# Antibody recognition of a DUF2624 domain-containing protein

The target was a DUF2624 domain-containing protein from Bacillaceae.

Target sequence: MKIVQQIVNKKVNNITPKELLKYSKQYNIPITDQQAHTLVSVIRQQPVNIYNLEERRNLIKQIAQVTDRETARRVNELFQQLM

Starting antibody Fv, with heavy (H:) and light (L:) chains each numbered sequentially: VH: QVQLVQSGAEVKKPGSSVKVSCKASGGTYNNYYIGWVRQAPGQGLEWVGSVDRSKGTANYARKFQGRVTITADKSSNIAYMELTSLRFEDTAVYYCARQFPDYVLPPGEVYLEDMDVWGQGTTVTVSS VL: QSALTQPPSASGSPGQSVTISCTGTYNDIGKHDYVSWYQQHAGKVPKLMIFEVSLRQSGVPDRFSGSKSGNTASLTVSGLQAEDEADYYCSSWDVSLGESVFGGGTKLTVL

A model of the two together, with the target as the first chain:
């Protein structure tokens, strides 16, 4: 695993609700405060390697369930830009 | 939110062609396909084909291959489905729908998934 | 005819549970998780209820649930209500044909 990938995964897996809300505003992907807390809880239970297709697919499905399909797809598009 | 508005009903003769339009409006997320599904009277849903709104590439059900052309005009946000050599059994309601591709596939592969927003339908009647 | 096989009808009394099956092949339901369910009331457009086997579309009550095992997907409607009376269609992607495919539909009657 490349060192850049380890850094990105570490940031994703340690994200706080406050940071998640900050990125949602920065990228214009609106989520609620409650959704941010729920998503962080999901990540804490099952840390992800976003460079692994199956792990990223599972995370994106969970994002869709907590929010909606458009939000989940926008998040995946951001992940793809990091790849 | 995304809304899909289709052109009006058509009455056609056998052997002619029909071209149905589907205009997408609203929403801010644009990376999806427009799928076309038909439903003959008293029958179930049948996929006709889909078009990538940005690339213009289309996928067709083999049943319609050679008779259907599905296109998208990026500038107007209108997709079209044209069906030629019409037969009586082509009488149906033709729906357009927003259809998402899978997002976790290797490059060059396209799997199309669910359809979450539907147009109102366009009735096409083929009669002599 | 239909690429996916559904029973043509199903029924239940209010408050009961009904399960509608959808059987495909190793090229569609057995290959991946691109399984969706649509509800269609008479004279209305189809409405997406379930996508990716088991995920509920926004606004769909939690008494609608989906699952799959092997080549068979299932839609379960619990706490059956009169407004659940409709036609239900499953859908998937056939990787061999490169086509979106639908089941033949199931007419659900609330007794």
């Amino acid at each position: 695993m490349k060192i850049v990938q380890q850094i990105v995964n570490k940031k994703v897996n340690n994200i706080t609700p406050k940071e998640l809300l900050k990125y949602s505003k920065q990228y214009n992907i609106p989520i609620t405060d409650q959704q941010a807390h729920t998503l962080v809880s999901v990540i804490r239970q099952q840390p992800v390697n976003i460079y692994n297709l199956e792990e990223r697919r599972n995370l994106i499905k969970q994002i869709a369930q907590v929010t909606d399909r458009e939000t989940a797809r926008r998040v995946n598009e951001l992940f793809q830009q990091l790849m | 939110q995304v809304q899909l508005v289709q052109s009006g009903a058509e009455v056609k003769k056998p052997g002619s062609s029909v071209k149905v339009s589907c205009k997408a409006s609203g929403g801010t997320y644009n990376n999806y396909y427009i799928g076309w599904v038909r439903q003959a009277p008293g029958q179930g849903l049948e996929w006709v084909g889909s078009v990538d709104r940005s690339k213009g590439t289309a996928n067709y059900a083999r049943k319609f291959q050679g008779r259907v052309t599905i296109t998208a005009d990026k500038s107007s946000n209108i997709a079209y489905m044209e069906l030629t050599s019409l037969r009586f059994e082509d009488t149906a309601v033709y729906y357009c729908a927003r259809q998402f591709p899978d997002y976790v596939l290797p490059p060059g592969e396209v799997y199309l998934e669910d359809m979450d927003v539907w147009g109102q339908g366009t009735t096409v009647t083929v009669s002599s | 005819q239909s690429a996916l096989t559904q029973p043509p009808s199903a029924s239940g009394s209010p408050g009961q549970s009904v399960t509608i099956s959808c059987t495909g092949t190793y090229n569609d339901i057995g290959k991946h998780d691109y399984v969706s369910w649509y509800q269609q009331h008479a004279g209305k457009v189809p409405k997406l209820m379930i996508f990716e086997v088991s995920l509920r579309q926004s606004g769909v009550p939690d008494r609608f649930s989906g699952s799959k095992s092997g080549n068979t997907a299932s839609l379960t409607v619990s706490g059956l209500q009169a407004e659940d009376e409709a036609d239900y269609y499953c859908s998937s992607w056939d990787v061999s044909l490169g086509e979106s495919v639908f089941g033949g539909g199931t007419k659900l009657t609330v007794l």

All structures and binding outcomes described here were computed, and none came from an assay.

## The heavy-chain CDR3 and its light-chain neighbours

The first candidate changed V to F at position H:104, which packed against target L53 and R57, and F to L at framework position L:51, which lay against target R69. (Unprefixed residues belong to the target throughout.) It was predicted to be a far looser binder than the starting design, which remained the reference. No reliable pose emerged, so crowding at H:104 and lost packing at L:51 were only possible explanations.

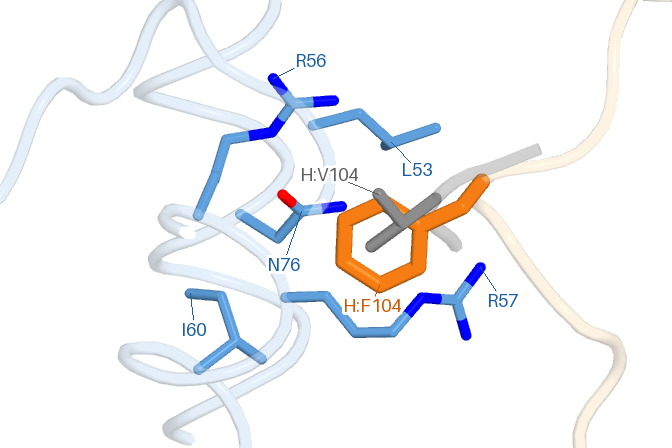
V to F at H:104 near L53, R56, R57, I60 and N76, with the old side chain gray, the new one orange and target residues blue. The close-ups each come from a single predicted structure, whose polar contacts are dashed; only those that persist from model to model count as bonds in the text.

The next candidate combined F to L at H:100, P to H at H:101, L to E at H:105 and Y to L at L:34. H:F100 had packed on R69 and R73, the H:P101 backbone had hydrogen-bonded to R73, H:L105 had lacked steady contact, and L:Y34 had hydrogen-bonded to R57. With these substitutions, predicted binding improved greatly, and the candidate became the reference.

H:L100 and H:H101 still engaged R73, while H:E105 grazed L53 and L:L34 grazed R57. L:D33 gained a salt bridge to R57 and H:Y103 reached A64, though some packing elsewhere was lost. The smaller L:34 may have let R57 reach the aspartate, but no substitution could be credited alone.

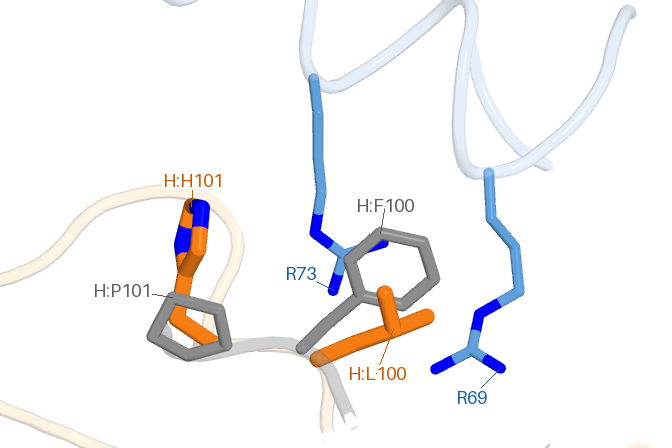
F to L at H:100 and P to H at H:101, with R69 and R73.

Carrying P to Y at H:106, which had brushed L53, and L to K at L:34, at the edge of R57, the antibody was computed to bind far worse than the reference. H:Y106 hydrogen-bonded to E54 and R57, but L:K34 put a positive charge beside R57, whose salt bridge with L:D33 disappeared. Repulsion plausibly outweighed the new bonds.

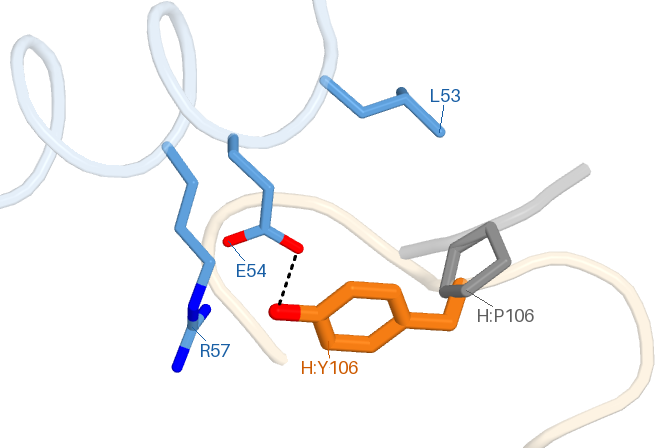
P to Y at H:106, with L53, E54 and R57.

## The surface around R69, E70 and R73

Next came R to N at H:98, which had formed a salt bridge with E70, and F to Q at L:51, which had rested on R69. The resulting antibody was a far weaker predicted binder than the reference, and its pose was uncertain. Losing a charge pair, an aromatic surface for the arginine, or both could have been responsible.

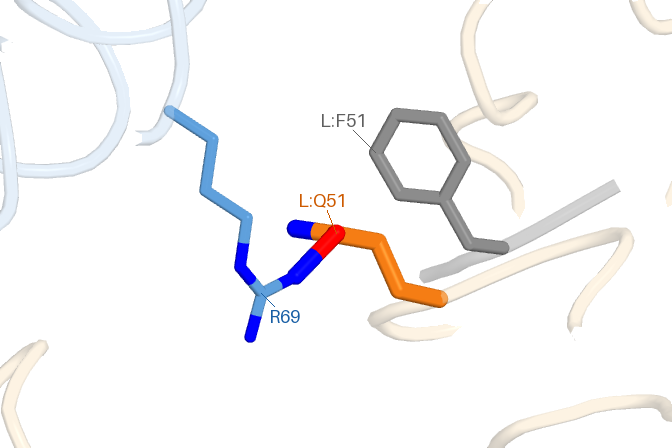
F to Q at L:51, with R69.

Another candidate made Y to F at H:29, L to F at H:100, H to D at H:101 and E to F at H:113. H:Y29 had packed on E70, R73 and R74 and hydrogen-bonded to E77. The other residues had all engaged R73, with H:E113 forming salt bridges to it and R69. If these substitutions were made, binding would probably be severely compromised. No dependable pose was found, but phenylalanine could supply neither the tyrosine's hydroxyl nor the glutamate's charge.

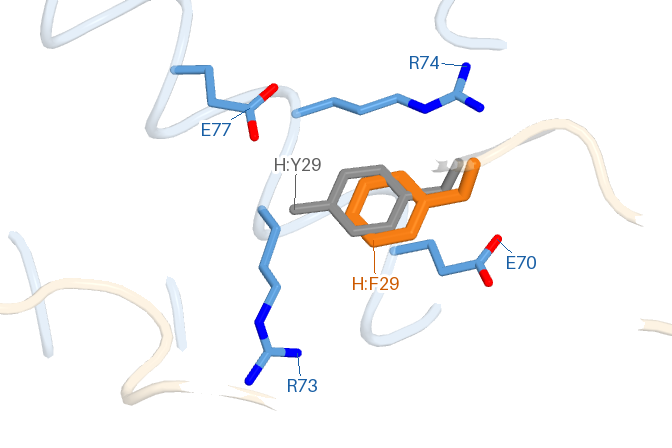
Y to F at H:29, laid onto the earlier design's pose, with E70, R73, R74 and E77.

## The loops facing R57 and the helix bearing R74

L to P at H:100 and D to T at H:102 were tried with D to R at L:33 and L to P at L:34. H:L100 had packed on R73, H:D102 had paired with R57, L:D33 had paired with R57 and K61, and L:L34 had skimmed R57. This candidate was modelled as binding far worse than the reference and could not be placed confidently. It removed negative charge from a basic patch, and the prolines may also have distorted the loops.

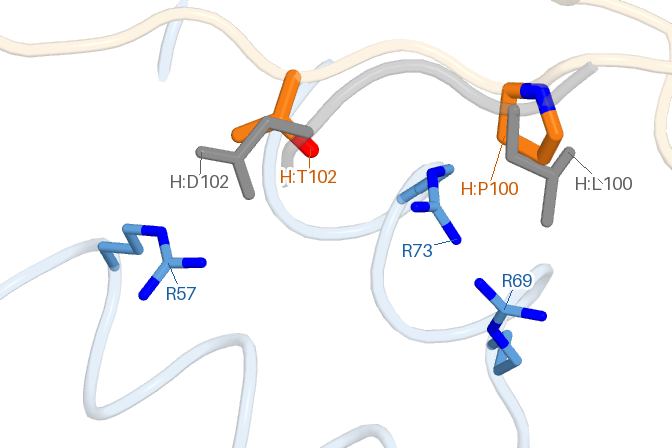
D to T at H:102 and L to P at H:100, laid onto the earlier design's pose, with R57, R69 and R73.

The following candidate carried T to N at H:28, Y to S at H:29, Y to N at H:103 and D to E at H:114. H:T28 had hydrogen-bonded to R74, H:Y29 had spanned E70 to E77, H:Y103 had packed among I60, K61, A64, A72 and R73, and H:D114 had paired with R69. It was a much looser predicted binder than the reference, with no convincing pose. Small polar side chains probably could not replace the tyrosines' broad packing surfaces.

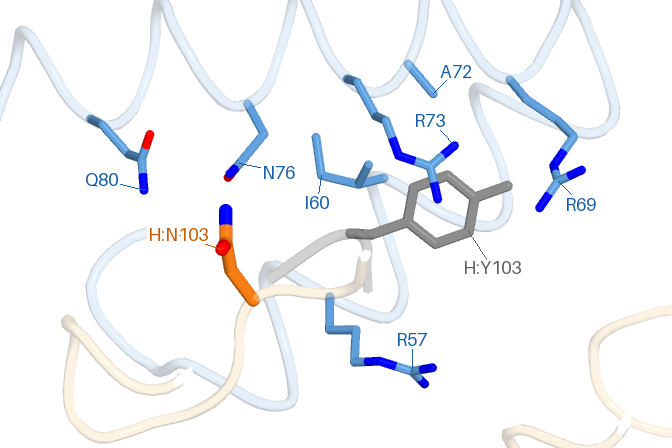
Y to N at H:103, laid onto the earlier design's pose, with R57, I60, R69, A72, R73, N76 and Q80.

F to V at L:51, which had packed on R69, was paired with E to W at L:52, which had lightly touched K61 and R69. Predicted binding was badly impaired. L:V51 still met R69 and L:W52 packed on K61, A64 and R69, but the pose shifted. H:L100 left R73, and H:Y103 left I60 and K61, suggesting that the new packing came at the heavy chain's expense.

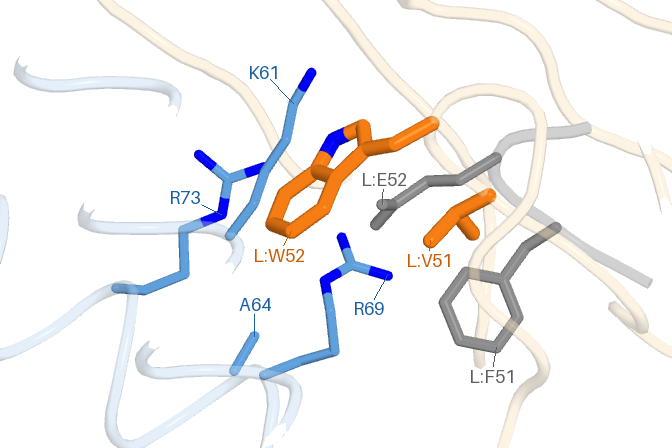
E to W at L:52 and F to V at L:51, with K61, A64, R69 and R73.

With D to N at H:102, the salt-bridge partner of R57, and L to R at neighbouring L:34, the antibody was expected to bind far worse than the reference. H:N102 made a backbone hydrogen bond to R73, L:R34 sat close to R57, and H:E113 lost its salt bridges. As with lysine at L:34, like charges probably clashed.

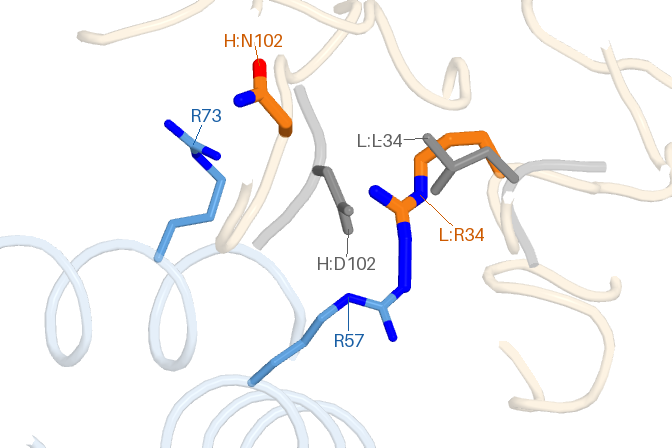
D to N at H:102 and L to R at L:34, with R57 and R73.

A further candidate combined N to E at H:31, H to D at H:101, V to D at H:104 and E to W at H:113. These positions had respectively hydrogen-bonded to E77, bonded to R73 through the backbone, packed on L53, R56 and R57, and paired with R69 and R73. The result was a far looser predicted binder than the reference, without a trustworthy pose. Acids beside E77 and the nonpolar L53 may have been costly, as may the loss of H:E113.

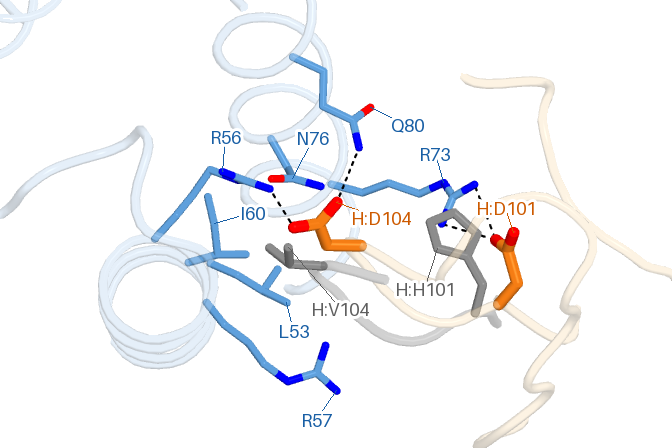
V to D at H:104 and H to D at H:101, with L53, R56, R57, I60, R73, N76 and Q80.

## The light-chain CDR2 and the adjoining framework

S to D at L:54 and L to S at L:55 altered positions with no steady target contact in the reference. Predicted binding improved, and this candidate became the reference. Neither new residue made steady contact, but L:E52 gained a salt bridge to R69 and H:L100 packed on that arginine. The effect appeared indirect, perhaps arising from loop adjustment or added negative charge near a basic surface.

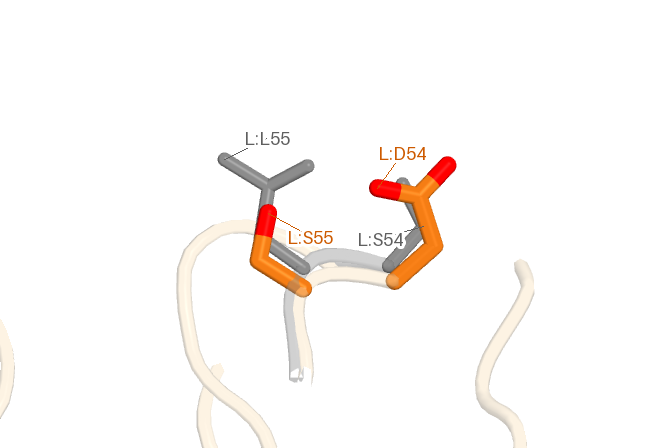
S to D at L:54 and L to S at L:55, with no target residue close enough to be drawn.

Y to F at H:29 then returned, alongside D to P at H:116, L to M at L:34 and F to I at L:51. H:Y29 had hydrogen-bonded to E77 and L:F51 had packed on R69, while H:D116 and L:L34 had only grazed R69 and R57, respectively. So substituted, the antibody was computed to bind far worse than the reference. No reliable pose was available to show whether the missing hydroxyl, the missing ring or another change mattered most.

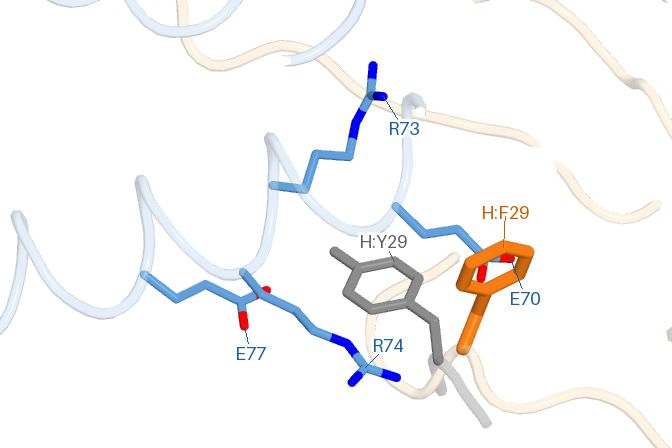
Y to F at H:29, laid onto the earlier design's pose, with E70, R73, R74 and E77.

## The heavy-chain CDR1 and the CDR3 tip

Y to R at H:29, which had lain across E70, R73, R74 and E77, was evaluated with D to Q at L:33, the partner of R57 and K61. This gave a far weaker predicted binder than the reference. H:R29 paired with E70 but approached the like-charged R73, and L:Q33 made no steady contact. The pose moved, and H:T28 and H:N31 lost their hydrogen bonds. New salt bridges, including one from L:D54 to K61, apparently could not compensate.

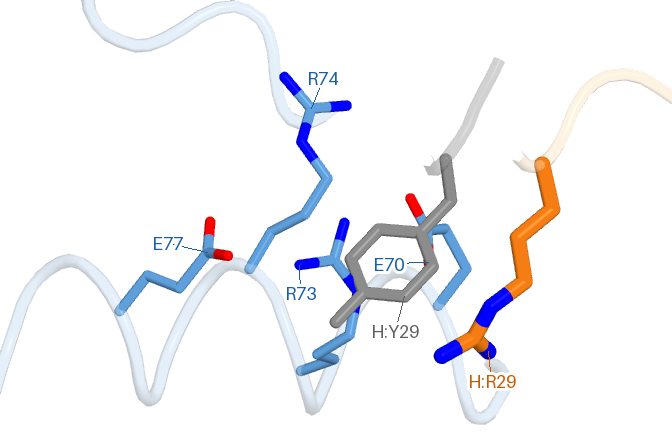
Y to R at H:29, with E70, R73, R74 and E77.

H to D at H:101, whose backbone had bonded to R73, was joined by V to L at H:104, which had packed on L53, R56 and R57. Binding would probably suffer greatly from this pair. H:D101 added a salt bridge to R73, but H:L104 retained only R57, and neighbouring loop residues lost packing. Valine's compact shape may have suited the site better, although every candidate with H:D101 also fared poorly.

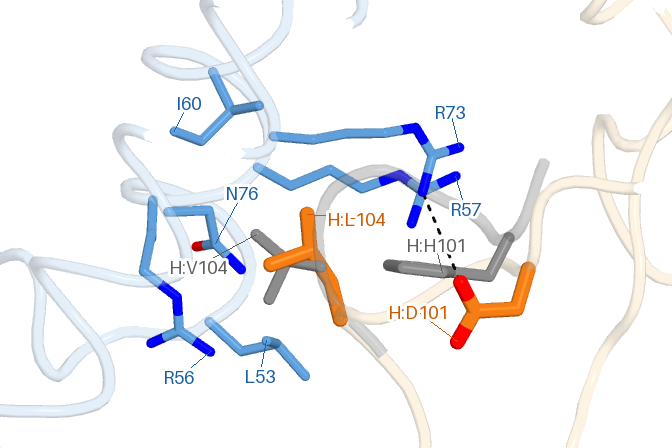
V to L at H:104 and H to D at H:101, with L53, R56, R57, I60, R73 and N76.

Carrying Y to L at H:29, which had spanned E70 to E77, and F to L at L:51, which had rested on R69, the antibody was predicted to bind far worse than the reference. H:L29 packed only on R73 and R74, while L:L51 kept R69. The pose shifted, rearranging the CDR1 hydrogen bonds and separating H:L100 from R69. Flat rings may have seated these arginines better than leucines did.

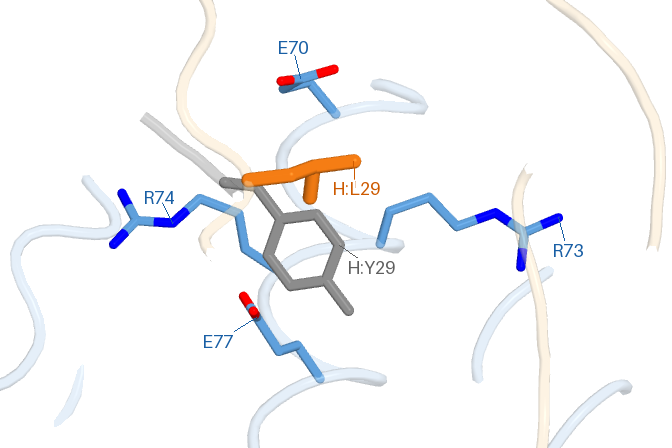
Y to L at H:29, with the old binder laid onto the new pose, showing E70, R73, R74 and E77.

## What the target favored

The best design carried H:L100, H:H101, H:E105, L:L34, L:D54 and L:S55. It had a confidently modelled interface and was predicted to bind far better than the starting antibody.

Final sequence: VH: QVQLVQSGAEVKKPGSSVKVSCKASGGTYNNYYIGWVRQAPGQGLEWVGSVDRSKGTANYARKFQGRVTITADKSSNIAYMELTSLRFEDTAVYYCARQLHDYVEPPGEVYLEDMDVWGQGTTVTVSS VL: QSALTQPPSASGSPGQSVTISCTGTYNDIGKHDLVSWYQQHAGKVPKLMIFEVDSRQSGVPDRFSGSKSGNTASLTVSGLQAEDEADYYCSSWDVSLGESVFGGGTKLTVL

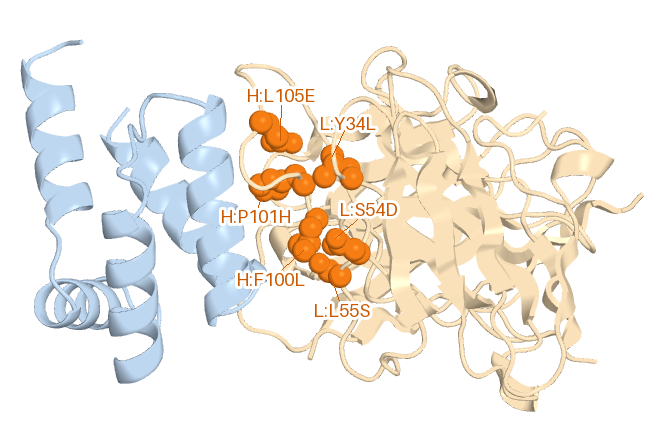
The final complex, with the target pale blue, the binder pale orange and side chains that differ from the start as orange spheres.

The predictions favored meeting this basic helical surface with acids: H:D102 at R57, L:D33 at R57 and K61, H:E113 at R69 and R73, and H:D114 and L:E52 at R69. H:R98 complemented E70, while polar H:T28 and H:N31 hydrogen-bonded to R74 and E77.

They also favored aromatic packing from H:Y29, H:Y103 and L:F51, with the H:Y29 hydroxyl available to E77. Compact valine suited H:104, and leucine suited H:100 and L:34.

They disfavored positive charge beside R57, removal of the interface acids or aromatic rings, and larger or charged residues at H:104. Because substitutions always came in groups, these preferences remained inferences, and new contacts were a poor guide when established ones were lost.